Designing a minibinder against a bacterial YbhB/YbcL family Raf kinase inhibitor-like protein

Target sequence: MKSKLNSIVFALLAVIATGASQVSAQGFQLPNMQVTSNAFPDGSIIPIKYTSHGDNIQPNFTITGAPDETVGYAIIFHDIEVALGGGTGDVTHWIAWDIPSANIPEGSLPEGSVEGNNIAGQASFMGSGAPFADRFHHYVFEFYALSEKIGLPEGSSRDELEAALQGKVIAKAAYVGRYANAQ

Starting binder: MRRSYFENLEDQIRYFYDMLKSFFKKQAKKALEKGGDAEEVLALTRKSFLKAVKRVMKLIRRR

Computed backbone of the complex, before any changes:
């Protein structure tokens, strides 16, 4: 009995080890990817230039530390401090994918990038726009390094992007700005 | 103080109306600065704004 059990245990361990050697680089623990910007420090107040109450200009970003196999980037920019419909939904200000460069210039995306719909149904950047001067809202830029292209057409929804991201994310980072309408 | 469902809905409508108005005014201004025809730009802006309002109304009425 012990010899049969030992043989089964060794065979199982060999299968697990073989399967483990074939595990994707997409693990639960992700590499240290970082995002910087000349527009404003991470966690700080967003200058009016980058808001819907100012010039509605997309900030610049520089991404560092993404894995070498990265083929592109995706962004989800949203105001997490609203309860859309009284629930867990929030306000989507900008989504983009298949961004081919880690350097995102101010005011535009690198050629080849694709934009999806913001809350207004426009495939473009919508700057922070808290209409009440009651408190600062936290606006989160989520950055994703991609192992393969998303391939969704322009004007696709955030739900479609989030579904397409499954299994393709090999690094993540956030960049946060705060904004309150001063009037 | 707890607010009623209709007062919360009204707050959301006001929030999005102000935000959408500011956004589409900027979009129209940019189109005019790029040499867009004023009548065409304003018509498209009005159409896009109303479409966005309808979209948002469907989202805020969900429970």
């Amino acid at each position: 009995m012990k010899s049969k059990l030992n043989s089964i245990v060794f065979a199982l361990l060999a299968v697990i080890a073989t399967g483990a050697s074939q595990v994707s680089a997409q693990g639960f623990q992700l590499p240290n990817m970082q995002v910087t910007s000349n527009a404003f420090p991470d966690g700080s107040i967003i200058p009016i230039k980058y808001t819907s109450h100012g010039d509605n200009i997309q900030p610049n970003f520089t991404i560092t530390g993404a894995p070498d196999e990265t083929v592109g980037y995706a962004i989800i920019f949203h105001d997490i401090e609203v309860a859309l419909g009284g629930g867990t939904g929030d306000v989507t200000h900008w989504i983009a994918w298949d961004i081919p460069s880690a350097n995102i210039p101010e005011g535009s995306l690198p050629e080849g990038s694709v934009e999806g719909n913001n809350i207004a149904g426009q495939a473009s950047f919508m700057g922070s726009g808290a209409p009440f001067a009651d408190r600062f809202h936290h606006y989160v830029f989520e950055f994703y390094a991609l192992s393969e292209k998303i391939g969704l057409p322009e004007g696709s929804s955030r739900d479609e992007l989030e579904a397409a991201l499954q299994g393709k994310v090999i690094a993540k980072a956030a960049y946060v700005g705060r904004y309150a309408n001063a009037q | 103080m707890r607010r009623s469902y209709f007062e919360n809905l009204e707050d959301q409508i006001r929030y999005f109306y102000d935000m959408l108005k500011s956004f589409f005014k900027k979009q129209a201004k940019k189109a005019l600065e790029k040499g867009g025809d004023a009548e065409e730009v304003l018509a498209l802006t009005r159409k896009s704004f109303l479409k966005a309002v309808k979209r948002v109304m469907k989202l805020i009425r969900r429970r």

Every structure and outcome below was computed, and none was measured in a laboratory.

Mutant 1. With p.Tyr15Leu and p.Leu20Val, the design ranked lower than the starting binder. In the binder's first helix, Tyr15 had hydrogen-bonded to target Asp79 and rested against Val82, Pro131 and Phe132, while Leu20 had touched target Ala120. The mutant could not be placed reliably on the target. Leucine has no hydroxyl and valine has less reach, so either substitution could have been responsible.

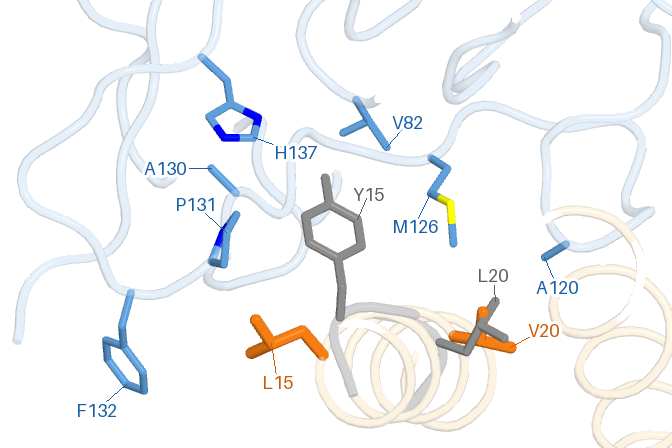
p.Tyr15Leu and p.Leu20Val near target Val82, Ala120, Pro131 and Phe132, with old side chains gray, new ones orange and target residues blue. The close-ups each come from a single predicted structure, whose polar contacts are dashed; some don't hold up in repeat predictions, and the text doesn't count them.

Mutant 2. The pair p.Met19Leu and p.Ser48Lys was predicted to be beneficial. Met19 had lain against target Val91 and Met126; leucine kept Met126 and exchanged Val91 for His93 and Gly129. Binder Tyr15 also gained target Ala130. Position 48, in the second helix, only grazed target Gln122 with either side chain, so a better fit of the branched leucine seemed the likelier explanation. Both substitutions entered the running best.

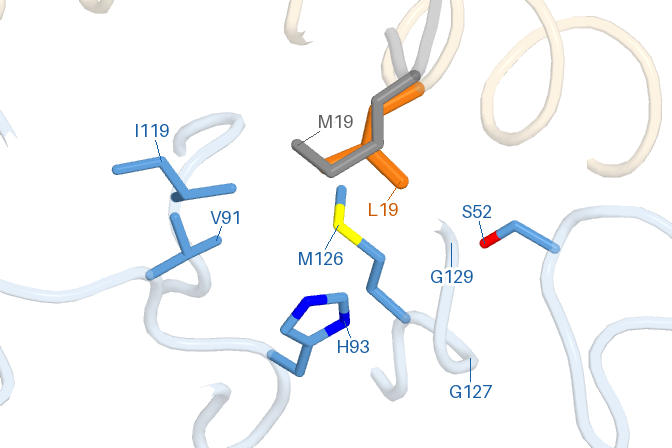
p.Met19Leu among target Val91, His93, Met126 and Gly129.

Mutant 3. Adding p.Leu20Phe and p.Gln27Glu was predicted to stabilize the complex. Where Leu20 had reached only target Ala120, phenylalanine also covered Ile119 and Met126, plausibly burying more nonpolar surface. Position 27 switched its hydrogen bond from target Gln122 to Asn56. Nearby, binder Phe23 gained target Asn56, and binder Lys48 settled against target Gln122. Both substitutions were carried forward.

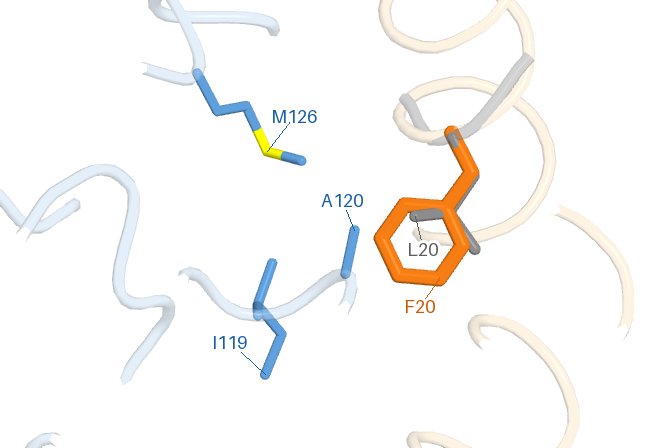
p.Leu20Phe beside target Ile119, Ala120 and Met126.

Mutant 4. The design carrying p.Phe16Trp and p.Ser22Tyr was expected to be a much weaker binder than the running best. Phe16 had sat against target Leu84, Val91 and Ile119, and Ser22 against target Ser52. No dependable binding mode emerged for the mutant. Both substitutions added bulk at existing contacts, so crowding was a reasonable guess, though its source could not be assigned.

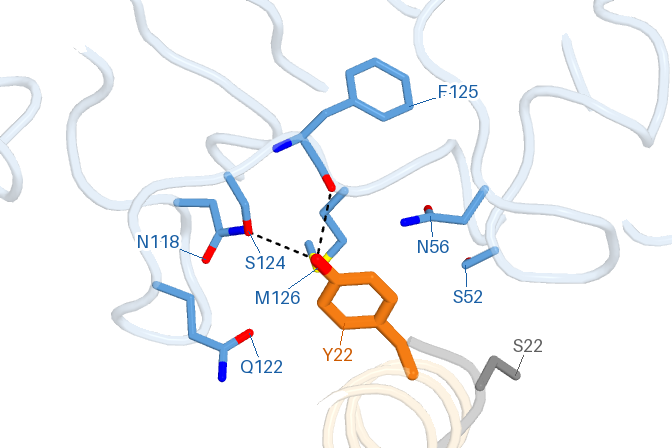
p.Ser22Tyr with target Ser52, Asn56, Phe125 and Met126.

Mutant 5. Together, p.Asp18Glu and p.Glu27Leu ranked higher and became part of the running best. Asp18 had only brushed target Phe132, whereas glutamate, one methylene longer, lay against both Pro131 and Phe132. Leu27 gave up the hydrogen bond to target Asn56 and scarcely met Gln122, showing that this bond was dispensable. Binder Leu19 traded target Gly129 for Pro131, while binder Phe20 and Lys48 lost target Met126 and Gln122, respectively. The extra reach at position 18 may have outweighed these losses.

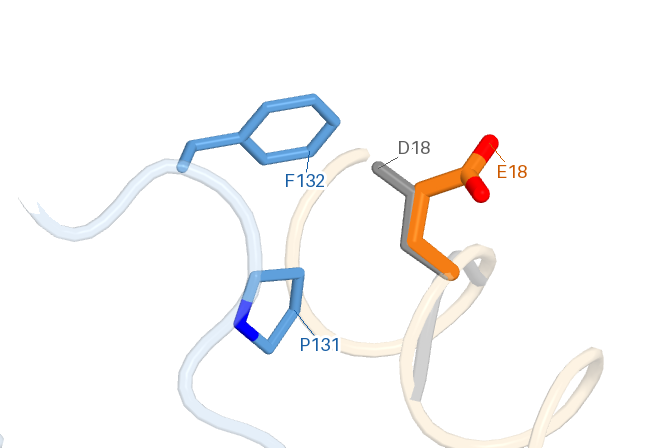
p.Asp18Glu next to target Pro131 and Phe132.

Mutant 6. Combining p.Arg14Lys with p.Phe16Ala was predicted to be strongly deleterious. Arg14 had leaned on target Phe132, and Phe16 had covered the hydrophobic patch of target Leu84, Val91 and Ile119. The mutant's placement was too uncertain to read contacts from. Alanine probably left that patch unfilled, although lysine also lacks the flat guanidinium group that lets arginine lie against an aromatic ring.

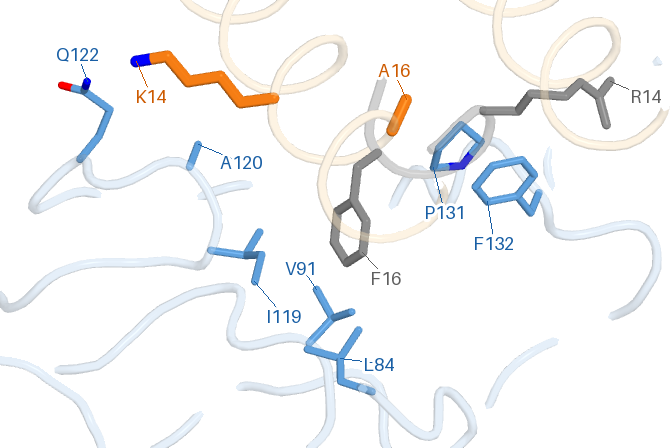
p.Phe16Ala and p.Arg14Lys with target Leu84, Val91, Ile119 and Phe132.

Mutant 7. With p.Gln12Pro and p.Phe24Ala, the design ranked far lower. Gln12 had hydrogen-bonded to the backbone of target Gly85, and Phe24 had covered target Ala120 and Gln122; neither replacement kept a stable contact. Binder Tyr15 lost its bond to target Asp79, and Leu19 slipped from target His93 and Met126 to Gly129, although binder Val56 gained target Ile119. Proline disrupts helical hydrogen bonding and alanine removed a ring, so either could have unsettled the first helix.

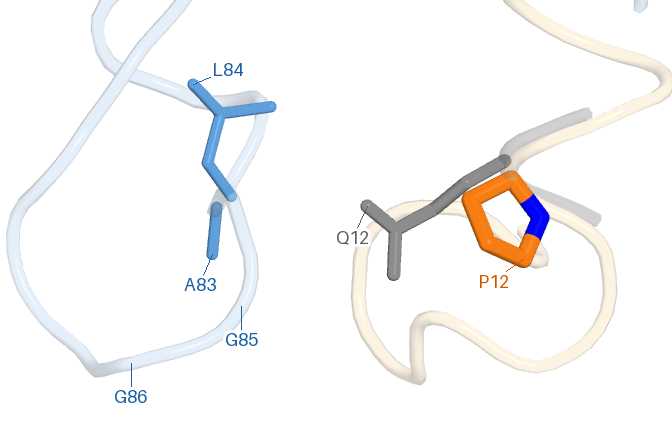
p.Gln12Pro by target Ala83, Leu84, Gly85 and Gly86.

Mutant 8. The substitutions p.Phe16Ala, p.Lys26Arg and p.Arg63Lys were predicted to destabilize the complex severely. Besides removing the Phe16 ring, they replaced Lys26, which had touched target Ser52, Gly54 and Asn56 and hydrogen-bonded to the Gly54 backbone. Arg63, at the binder's end, had made no lasting contact. The mutant found no trustworthy position on the target. Sharing p.Phe16Ala with mutant 6 made that substitution the main suspect and left Arg26 hard to judge.

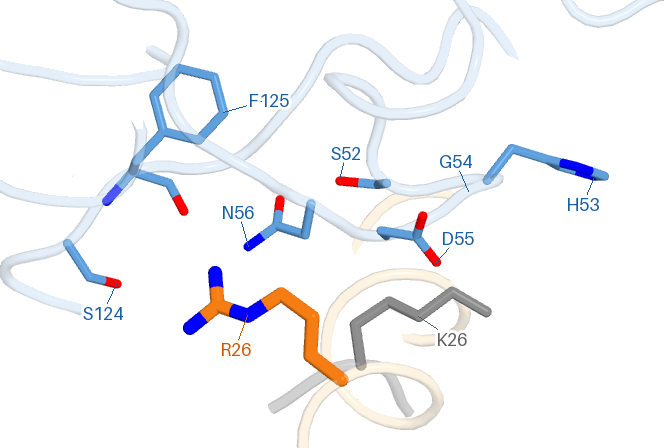
p.Lys26Arg near target Ser52, Gly54 and Asn56, with the mutant laid onto the earlier design's pose.

Mutant 9. A much weaker binder was expected from p.Arg14Lys with p.Lys26Glu. Lys14 only skimmed target Phe132. Glu26 lost the lysine's contacts with the target's Ser52 to Asn56 loop and merely grazed Asp55. Glutamate cannot donate a hydrogen bond to a backbone carbonyl, and the aspartate may have repelled it. Binder Tyr15 gained target Phe132, but Glu18 lost it and Leu19 lost target Pro131.

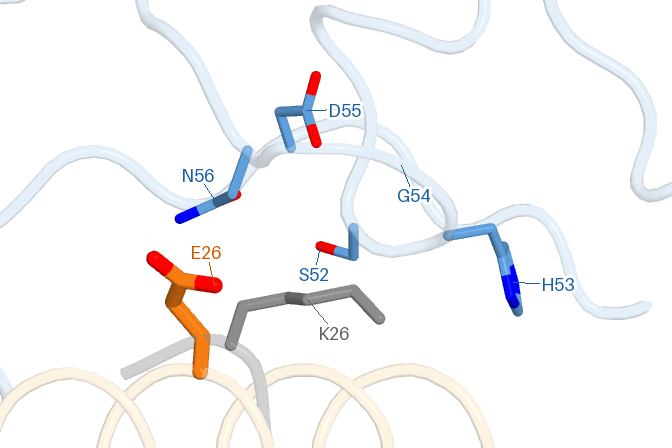
p.Lys26Glu facing target Ser52, Gly54, Asp55 and Asn56.

Mutant 10. The set p.Glu18Met, p.Leu59Thr and p.Ile60Thr ranked below the running best. Met18 kept target Pro131 but lost Phe132, which binder Tyr15 picked up, and Leu19 exchanged target His93 for Gly129. In the second helix, Leu59 had lightly touched target Ile119, and Ile60 target Leu84 and Gly85; the threonines kept none of this. Threonine also suits helices poorly, so the cost could have arisen in either helix.

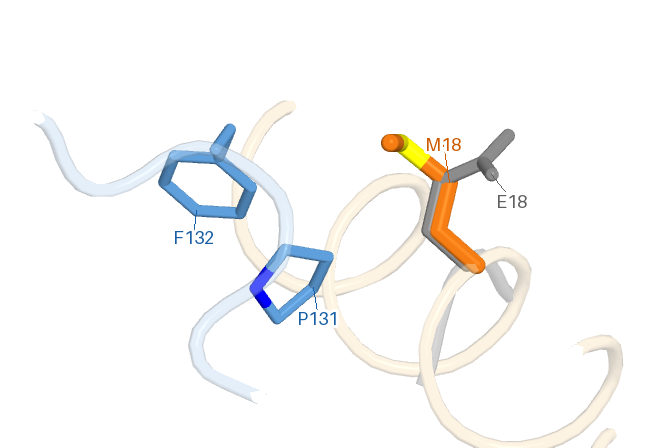
p.Glu18Met beside target Pro131 and Phe132.

Mutant 11. Introducing p.Ser22Ala, p.Lys26Asn and p.Glu33Ala gave a design expected to be a stronger binder. Ala22 kept target Ser52 and added His53. Asn26 hydrogen-bonded to the backbones of both target Ser52 and Gly54, where lysine had bonded only to Gly54, and lay against Asp55 and Asn56. A short amide plausibly matched this loop well. Position 33 stayed clear of the target. Binder Phe20 regained target Met126, and binder Arg55 recovered its bond to the target's Ile119 backbone and its contact with Gly121. All three substitutions joined the running best, their separate contributions unresolved.

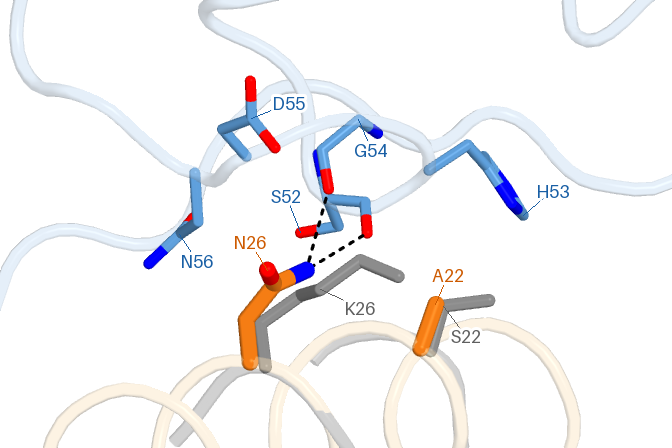
p.Lys26Asn and p.Ser22Ala along target Ser52, His53, Gly54, Asp55 and Asn56.

Mutant 12. The pairing of p.Arg14Ala and p.Phe20Trp was predicted to be highly deleterious. Ala14 hardly reached target Phe132, on which arginine had rested. Trp20 retained target Ala120 but lost Ile119 and Met126. The larger ring perhaps could not sit where phenylalanine had, though the missing arginine could equally have explained the drop.

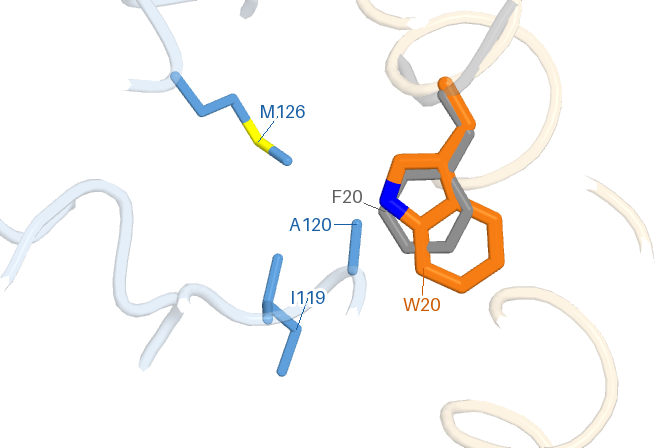
p.Phe20Trp near target Ile119, Ala120 and Met126.

Mutant 13. Making p.Tyr15Val and p.Phe16Val was predicted to destabilize the complex greatly. Val15 kept target Pro131 but lost Ala130 and the hydrogen bond to Asp79. Val16 just brushed target Leu84, abandoning Val91 and Ile119. Binder Leu19 moved from target Pro131 to Gly129, Phe20 lost target Met126, and Arg55 lost its backbone bond, while Leu27 gained target Gln122. Valine was apparently too short to stand in for these rings.

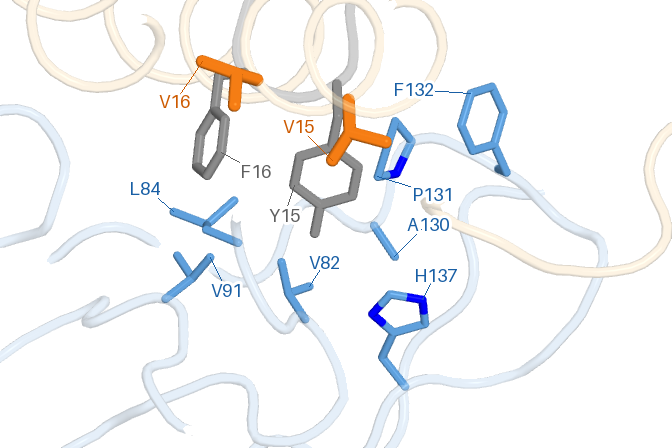
p.Tyr15Val and p.Phe16Val with target Leu84, Val91, Ala130 and Pro131.

Mutant 14. Taken together, p.Lys54Glu, p.Lys58Ala and p.Arg63Gln were predicted to be neutral, and the running best was kept. Binder positions 54 and 58 had no persistent target contact before or after, which probably explained their tolerance. Unlike the arginine, Gln63 reached target Leu84 and Gly85, and binder Val56 gained target Ile119, but these added contacts brought no evident net benefit.

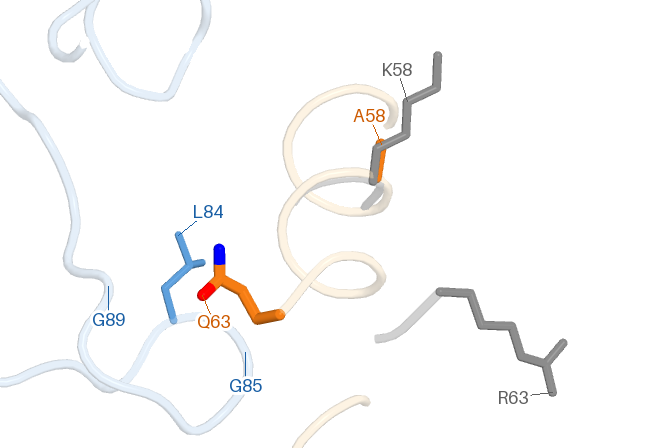
p.Arg63Gln and p.Lys58Ala with target Leu84, Gly85 and Gly89, the old binder laid onto the new pose.

Mutant 15. With p.Glu18Trp and p.Ile60Glu, the design ranked lower. Trp18 touched target Pro131 and Phe132 just as glutamate had, so those contacts did not explain the result. Glu60 lost the isoleucine's light touch on target Leu84 and Gly85, perhaps because a charge suited that nonpolar spot poorly. Binder Gln12 lost its bond to target Gly85 and Arg55 lost target Gly121, although Val56 gained target Ile119.

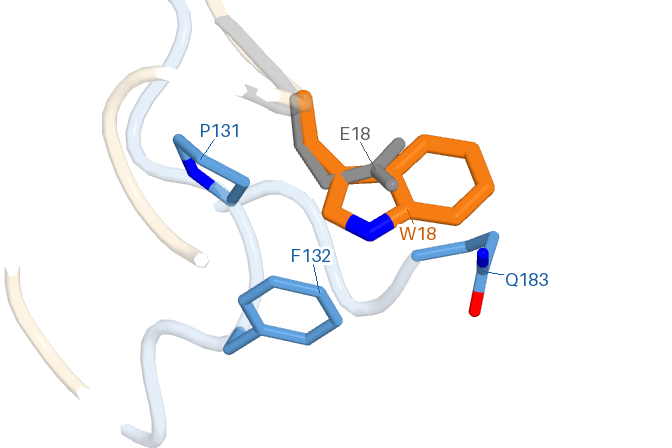
p.Glu18Trp with target Pro131, Phe132 and Gln183.

The best design overall was mutant 11, which ranked far higher than the start and had a confidently predicted interface. It carried p.Asp18Glu, p.Met19Leu, p.Leu20Phe, p.Ser22Ala, p.Lys26Asn, p.Gln27Leu, p.Glu33Ala and p.Ser48Lys.

Final binder: MRRSYFENLEDQIRYFYELFKAFFKNLAKKALAKGGDAEEVLALTRKKFLKAVKRVMKLIRRR

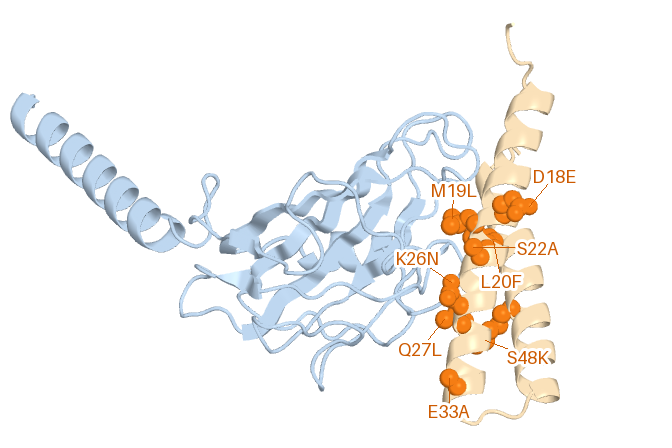
The whole final complex, with the target pale blue, the binder pale orange and side chains that differ from the start as orange spheres.

The predictions favored a first helix that laid a hydrophobic face on the target. At its center were Phe16 on target Leu84, Val91 and Ile119, Leu19 on target His93, Met126 and Pro131, and Phe20 on target Ile119, Ala120 and Met126. Binder Phe23 and Phe24 extended this face over target Ala120 and Gln122. At one edge, the favored residues were Tyr15, offering a hydroxyl to target Asp79, Arg14 against target Phe132, and Glu18 against target Pro131 and Phe132. At the other, the target's Ser52 to Asn56 loop was best matched by a small Ala22 and a hydrogen-bonding Asn26, with binder Lys29 forming a salt bridge to target Asp55. Binder Gln12 and Arg55 supplied bonds to the backbones of target Gly85 and Ile119, respectively.

Because substitutions always came in groups, the warnings remained inferences. The predictions disfavored designs that shrank the rings at binder positions 15, 16 or 24, put tryptophan at 16, 18 or 20, or replaced Arg14. The same held for proline at 12, a bulky ring at 22, an acid at 26 and polar residues at 59 or 60. Binder positions 27, 33, 54, 58 and 63 appeared to leave the most freedom.